Replacing side chains in a minibinder against a Nocardia DUF4254 protein

The target is a DUF4254 domain-containing protein from Nocardia, or possibly one domain of it: MMRAVCGFAGTSDPVLHAAHELAGLHERREQLVPGDTSEIDWQRAHLVCEIDRWVVLRSPRPATTAPMHTESIGAVVDRMAHFAAITYRALACGAEAELRAAQTRLHELACGYDDLVVEVANGARRLPDGPEDDTPENGDAQPSRNRPRTE

The starting design is a 65-residue minibinder: DKELKKELSLLGEIQRKYSKLLGKLVKKLKKKLKGKSEEEKKKIFKEAQKASREFFVEMVKKAEQ

Predicted starting complex, target first:
């Protein structure tokens, strides 16, 4: 039974709702490129964070030895919505190679999502804190992220 | 917890069915779009996207029963 938490009255399935909203946002995004997508991208980031927050609040604590996954649940859902929208655009444009690639990526993500959910629900997989950006920072030459910590 | 696992697994099931729907829809649309004008293609594409979103909504509704 999904109940309203303080300030969320009327939301019965926040993860399913966010996933549906992400699909719509990506469809609109494909219609705007190469134009300004910043408003849509802010809304996507918000929905991803909502998914991840909901998951963290309800998942069991993973073992400290459990392996870390590279993407959050919300990020995976967002990428699936992205490739679904690409599928429609590639079909409309007759871009066969792009169409097949997008369908392959979507299938791979759907399979990976199912595996990840089982592991997260069982506490066997750790998730990152949530996406700030999908820019690869830790694997690239940007080592200036240390900050003094207060005690 | 049990509710988290159920909801995330349900989302995964919906996403898998949606992916399969898209695959079937692509095959049907290729045939339907053949020989159509650009205006007709846009209309057919828009209708297909709407139907796909309605499918997603219906799957969510079934899950909440």
């Amino acid at each position: 039974m999904m109940r309203a938490v303080c300030g969320f009255a009327g939301t019965s399935d926040p993860v399913l709702h966010a996933a549906h909203e992400l699909a719509g946002l990506h469809e609109r995004r494909e219609q705007l490129v190469p134009g300004d997508t910043s408003e849509i991208d802010w809304q996507r980031a918000h929905l991803v964070c909502e998914i991840d927050r909901w998951v963290v609040l309800r998942s069991p604590r993973p073992a400290t030895t459990a392996p870390m996954h590279t993407e959050s649940i919300g990020a995976v859902v967002d990428r699936m919505a992205h490739f679904a929208a690409i599928t429609y655009r590639a079909l409309a444009c007759g871009a066969e190679a792009e169409l097949r690639a997008a369908q392959t990526r979507l299938h791979e993500l759907a399979c990976g999502y199912d595996d990840l959910v089982v592991e997260v629900a069982n506490g066997a997989r750790r998730l990152p804190d949530g996406p700030e950006d999908d820019t690869p920072e830790n694997g690239d030459a940007q080592p200036s992220r240390n900050r003094p910590r207060t005690e | 917890d049990k509710e988290l696992k159920k909801e995330l697994s349900l989302l995964g099931e919906i996403q898998r069915k949606y992916s399969k729907l898209l695959g079937k829809l692509v095959k049907k649309l290729k045939k339907k779009l053949k020989g159509k004008s650009e205006e007709e293609k846009k209309k057919i594409f828009k209708e297909a996207q709407k139907a796909s979103r309605e499918f997603f909504v219906e799957m969510v509704k079934k899950a909440e029963q």

The site is a long, mostly helical surface. At one end, the binder's first helix lies against the target's V15, W54, V55 and R58, close to the acidic D13. It runs past the target's Y113 and D114 and reaches L91, E96 and L99 at the far end. The binder's second helix returns alongside, touching the target's Y88, E27 and H20.

All structures and outcomes here are computed from models of the interface, and none is measured. Each trial changes the working design, the best one so far, and is compared with it.

Trial 1 makes the replacements L11I, R16K and F45D. The binder bearing them is predicted to stick to the target less well than the working design. Its L11 had rested on the target's L16, A19 and Y113, its R16 had formed a salt bridge with D114, and its F45 had covered Y88 and A92. The variant has no reliable placement, so its new contacts are unknown. Trading an aromatic ring for a charge on a largely nonpolar patch looks costly, but the three effects cannot be separated.

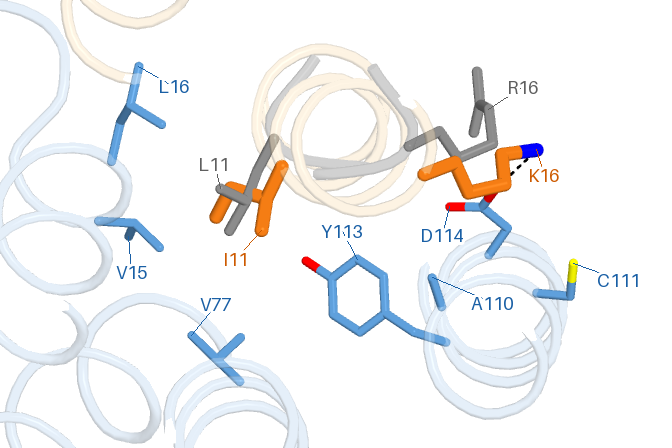
Binder replacements L11I and R16K near the target's L16, Y113 and D114, with old side chains in gray, new ones in orange and target residues in blue. Dashes in these pictures mark polar contacts in a single prediction; the text counts only contacts that most of the models share.

Trial 2 combines S9A and F56S. When introduced into this binder, they impair predicted binding. The binder's S9 only grazed the target's V117, whereas F56, on the second helix, lay against A19 and H20. Serine cannot cover the same surface as a phenyl ring, which makes F56S the likelier cause, though the model gives no dependable pose to check.

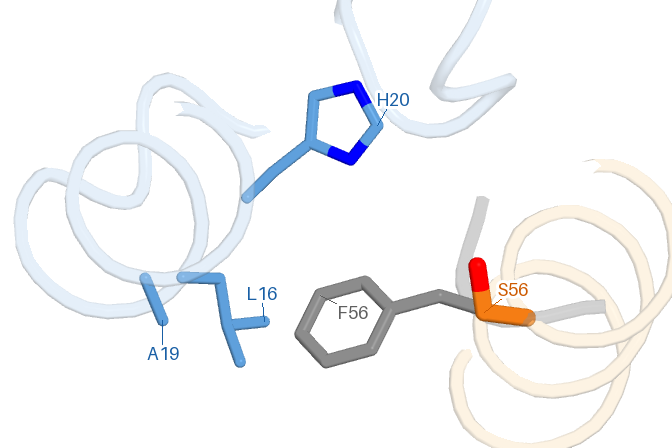
The binder's F56S beside the target's L16, A19 and H20.

Trial 3 pairs L22E with K30I. As a result, computed affinity decreases. The binder's L22 had nestled against the target's A84 and Y88, while K30 touched L91 and formed a salt bridge with E96. The pair puts a charge in a nonpolar spot and removes one that had a partner. Either could hurt, and again the binding position is uncertain.

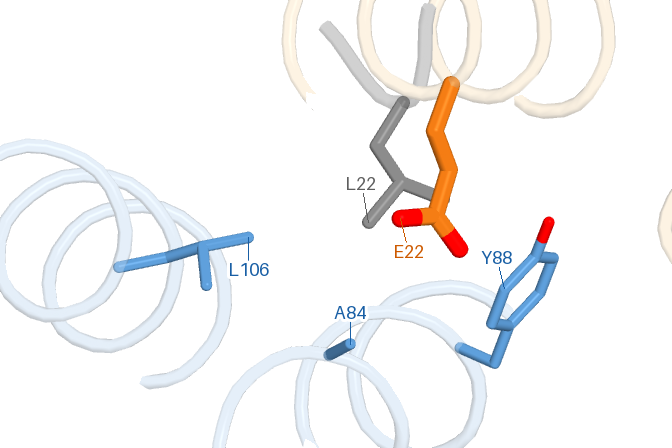
The binder's L22E near the target's A84, Y88 and L106, with the variant laid onto the earlier design's pose.

Trial 4 brings in L8F, R16K and A48W. This binder is expected to stick less well than the working design. Its L8 had fitted among the target's V15, V55 and V117, with a backbone hydrogen bond to Y113. Its R16 paired with D114, and A48 just reached Y88. Two larger rings may crowd the interface, but without a trustworthy pose that remains a guess.

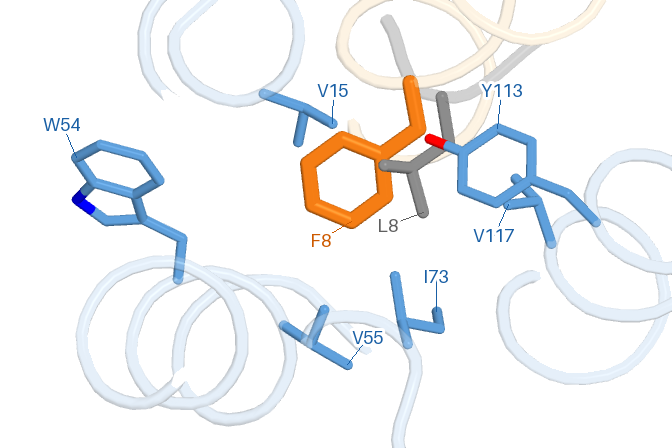
The binder's L8F among the target's V15, V55, Y113 and V117.

Trial 5 is E7V alone. It improves predicted binding to the target. The binder's glutamate had touched the target's W54 while sitting near D13, one negative charge beside another. Valine keeps the W54 contact and packs against D13 and V15. The binder's E64 also moves away from D13, although E3 comes closer. Relief of repulsion at position 7 is a reasonable explanation, and E7V enters the working design.

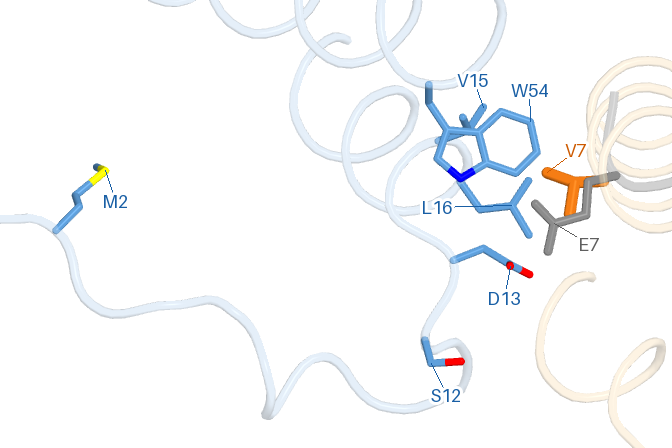
The binder's E7V beside the target's D13, V15 and W54.

Trial 6 tries E64L, near the end of the second helix. Modelled affinity falls sharply. The binder's E64 had rested on the target's T11, while the leucine lies against D13 and L16, and the whole binder shifts. Its L4, L8 and L11 lose the target's A121, W54 and A19, respectively, as Y18, L22 and F45 find new partners. The leucine may favor a poorer overall fit, though these contacts alone do not explain so large a drop.

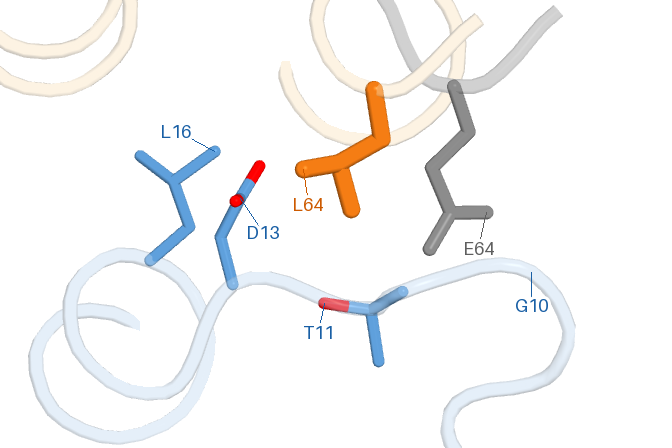
The binder's E64L near the target's T11, D13 and L16, with the old binder laid onto the new pose.

Trial 7 combines K30S and E64R. The binder bearing them sticks less well in the prediction. Its position 30 gives up the target's L91 and the E96 salt bridge for a hydrogen bond to R100. Its R64 leaves T11 and merely brushes the target's G7 and F8. The pose shifts here too, and the binder's L22 loses the target's A84. The new hydrogen bond seems not to repay what is lost.

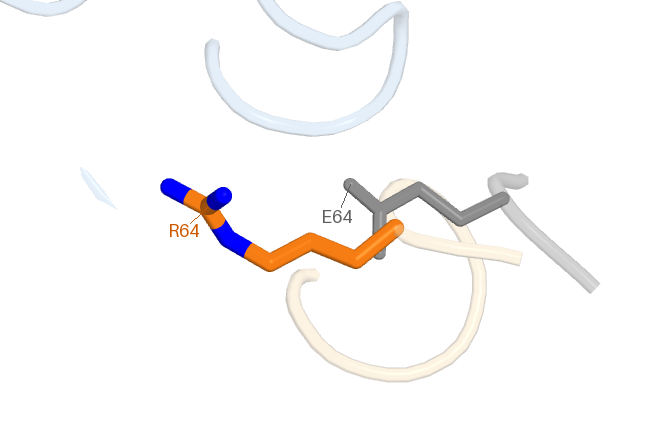
The binder's E64R, with the old binder laid onto the new pose and no target residue near enough to draw.

Trial 8 is L4F, near the start of the first helix. It has essentially no effect on predicted binding. The binder's leucine already touched the target's W54, V55, R58, S59 and A121. Phenylalanine keeps these and reaches V120, while the neighboring binder residue L8 loses V55. There appears to be room for a ring here but little reward, and the working design keeps leucine.

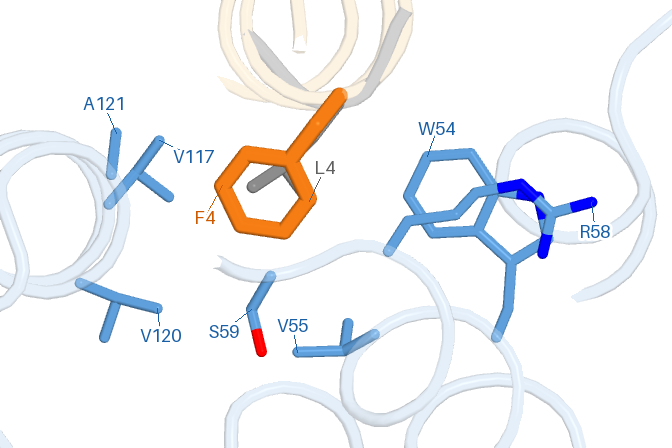
The binder's L4F among the target's W54, R58, V120 and A121.

Trial 9 makes R16E and L29M. As a result, expected affinity decreases. The binder's M29 touches the target's L91 just as leucine did. At binder position 16, however, the salt bridge with the target's D114 becomes a meeting of two negative charges. That reversal is the most plausible cause, although it is not tested alone, and the binder's F45 and V60 also lose contact with L91 and T11, respectively.

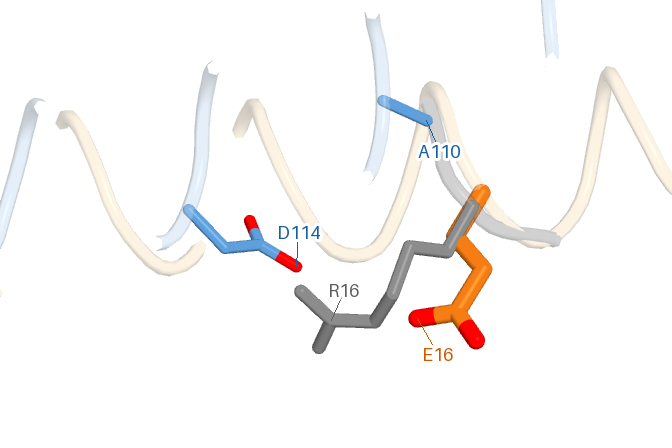
The binder's R16E beside the target's A110 and D114.

Trial 10 tests E64R by itself. This binder is predicted to stick about as well as the working design, which stays unchanged. The arginine rests on the target's G10 where glutamate rested on T11, so either charge seems acceptable beside this loop. The loss in trial 7 therefore points to K30S, alone or in combination with E64R.

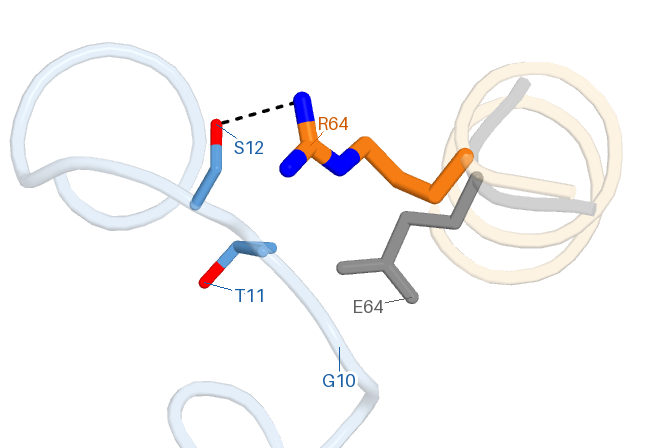
The binder's E64R beside the target's G10, T11 and S12.

Trial 11 is L4V. When introduced into this binder, it leaves computed binding about the same. The shorter side chain keeps the target's W54 and R58 but no longer reaches V55, S59 or A121. Together with L4F, this suggests that binder position 4 tolerates a range of nonpolar sizes and that those outer contacts add little. Leucine stays.

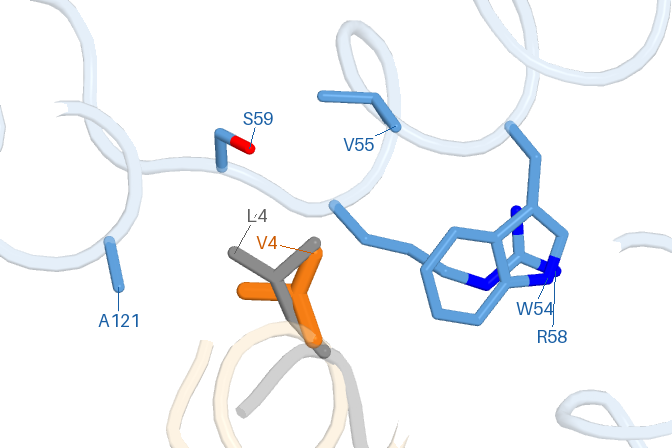
The binder's L4V near the target's W54, V55, R58, S59 and A121.

Trial 12 introduces G12V in the first helix. Predicted affinity drops steeply. The binder's glycine had only skimmed the target's Y113 and D114, and valine now presses on both and on V117. Meanwhile the binder's L8 loses W54, V55 and its backbone hydrogen bond to Y113. Having no side chain probably lets the helix lie close here, so the added bulk acts as a wedge.

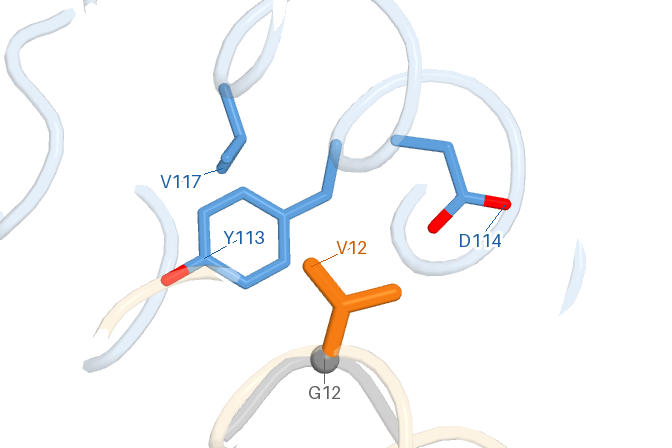
The binder's G12V against the target's Y113, D114 and V117.

Trial 13 combines L11A, S52A and R53H. The binder bearing them is predicted to stick better than the working design. Its position 11 goes from packing on the target's L16, A19 and Y113 to lightly touching V15, L16 and Y113. Position 52 loses its hydrogen bond to Y88, and position 53 its salt bridge with E27, leaving only faint contacts at both.

The gain seems to come from a shift in pose. The binder's Y18 now hydrogen-bonds to the target's T87 and packs on L106, and R16 reaches C111, while L22 and L25 leave Y88. Smaller side chains may permit this new seating, but no single replacement can be credited. All three join the working design.

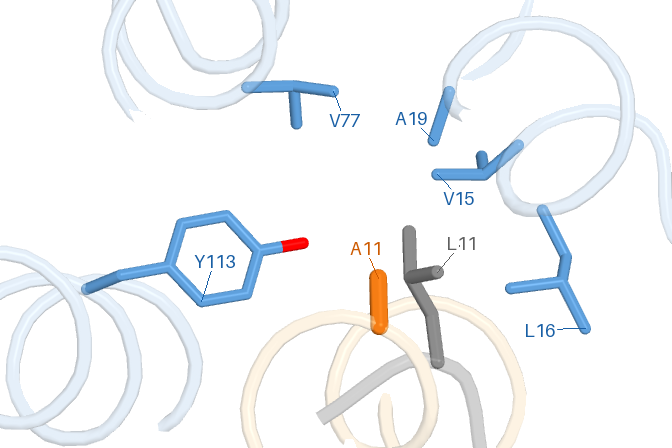
The binder's L11A near the target's V15, L16, A19 and Y113.

Trial 14 is L29V. It severely impairs modelled binding. In the working design, the binder's L29 makes only glancing contact with the target's E96 and L99, and the variant has no convincing pose. Such light contacts do not explain the loss. Valine is less comfortable in a helix than leucine, so the binder's own structure may be involved.

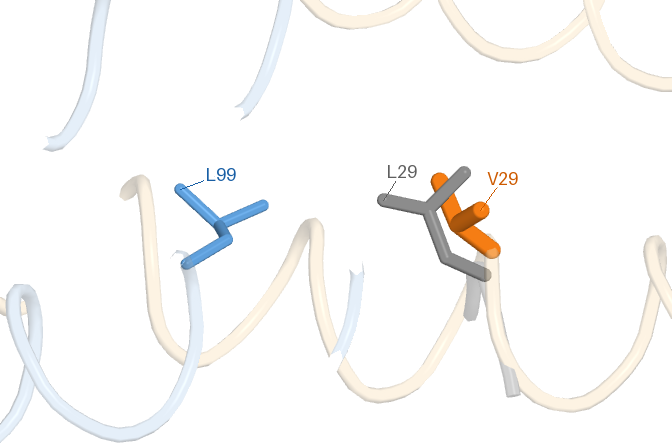
The binder's L29V near the target's L99, with the variant laid onto the earlier design's pose.

Trial 15 pairs L4I with K61I. As a result, computed affinity decreases greatly. The binder's I4 keeps leucine's contacts with the target's W54, R58, S59 and A121 and adds V55. Position 61 has no stable target contact before or after. The binder's R16 loses the target's C111, but the contacts offer no clear account of a fall this large.

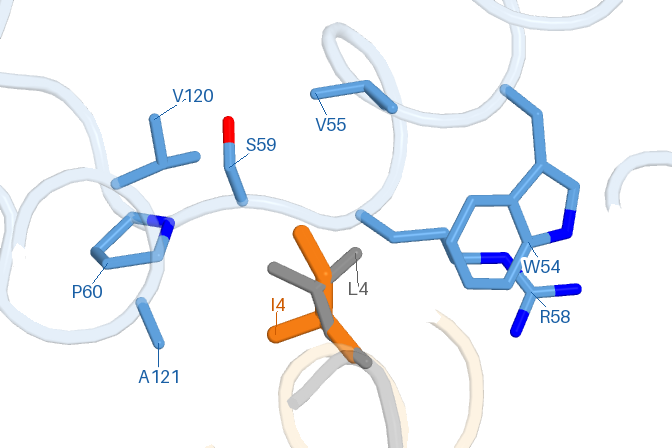
The binder's L4I among the target's W54, V55, R58, S59 and A121.

Trial 16 makes L4W, Y18M and K20I. This binder is expected to stick less well than the working design. Its W4 adds the target's P60 and a hydrogen bond to the backbone of R58. Its M18 keeps Y88 but loses L106 and, lacking tyrosine's hydroxyl, the hydrogen bond to T87. Its I20 barely reaches H107, where lysine had packed, and R16 again loses C111. These losses along the first helix may outweigh whatever tryptophan offers.

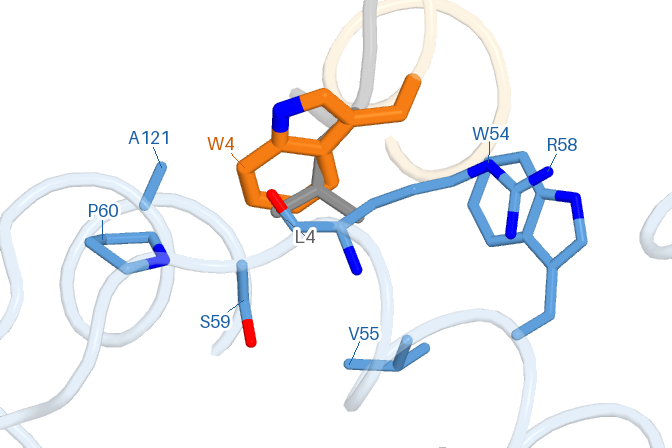
The binder's L4W beside the target's W54, R58, S59 and P60.

Trial 17 combines V7Q and V26R. Together they improve predicted binding. The binder's Q7 keeps the target's W54, exchanges V15 for D13 and hydrogen-bonds to the backbone of S12. Like valine, it is uncharged, which fits the reading of trial 5. The binder's R26 keeps valine's contacts with L99 and R100 and adds a hydrogen bond to Q103, despite bringing a positive charge near R100. The binder's Q49 and H53 also settle against Y88. The new hydrogen bonds may account for the gain, and both replacements are carried forward.

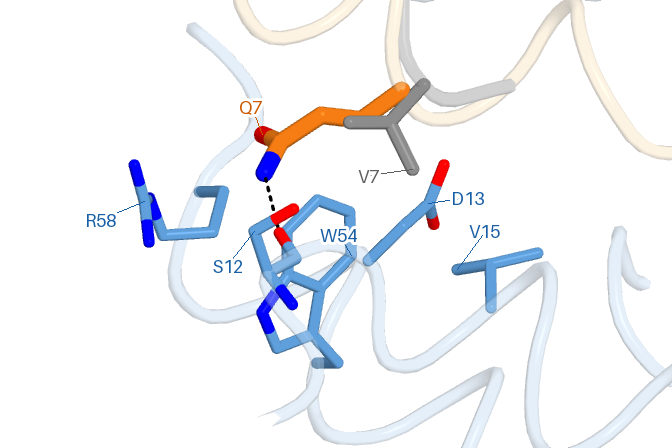
The binder's V7Q near the target's S12, D13, V15 and W54.

Trial 18 makes K5F and F45W. As a result, modelled affinity increases. The binder's K5 had touched only the target's A121, while phenylalanine also covers S59, P60 and V120. At the opposite end, the binder's F45 had touched only G94, while tryptophan spreads over L91, E96 and L99 as well. The binder's D1 gains a salt bridge with R58, as L4 loses S59 and A121 and Q7 loses its bond to S12. Broader aromatic packing probably helps, though the two rings are not tested separately. Both are kept.

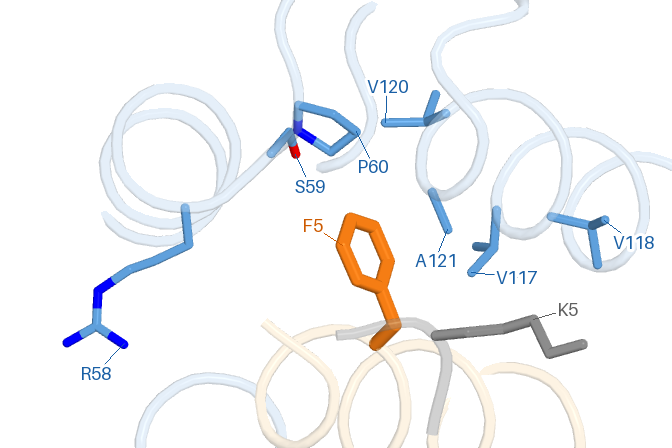
The binder's K5F beside the target's S59, P60, V120 and A121.

The design from trial 18 is the best overall. It has a confidently modelled interface and is predicted to bind far better than the start, from which it differs by K5F, E7Q, L11A, V26R, F45W, S52A and R53H: DKELFKQLSLAGEIQRKYSKLLGKLRKKLKKKLKGKSEEEKKKIWKEAQKAAHEFFVEMVKKAEQ

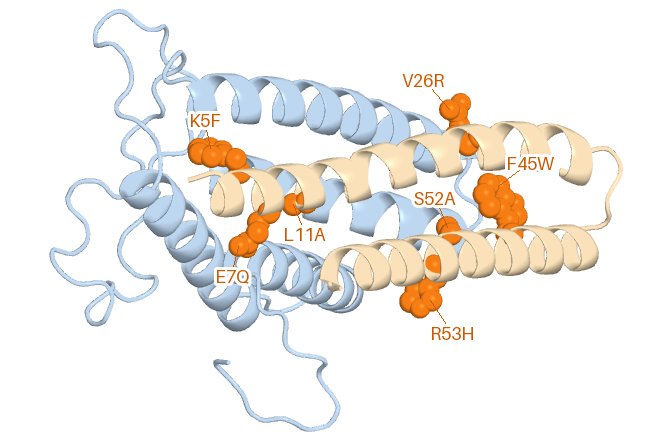
The whole final complex, with the target in pale blue, the binder in pale orange and side chains that differ from the start as orange spheres.

The predictions favor a binder with nonpolar packing at both ends of the site. At one end, its F5 covers the target's P60, V120 and A121, its L8 meets V15 and V117, and leucine, valine or phenylalanine at position 4 lies on W54 and R58. At the other, its W45 covers L91 and L99, with L22 on T87 and Q103. Between them, the favored design has matched polar groups: binder R16 with target D114, Y18 with T87, S19 with H107, R26 with Q103, and Q49 with the backbone of Y88. Many of these are supported only by grouped replacements or by the modelled contacts.

The evidence from single replacements favors an uncharged residue at binder position 7, beside the target's D13, along with glycine at 12, leucine at 29 and a charged residue rather than leucine at 64. Alanine at binder position 11 also suits the predicted fit, at least alongside A52 and H53. The predictions argue against acidic side chains at binder positions 7 and 16, which face the target's D13 and D114, and against added bulk where the first helix passes close to the target's Y113.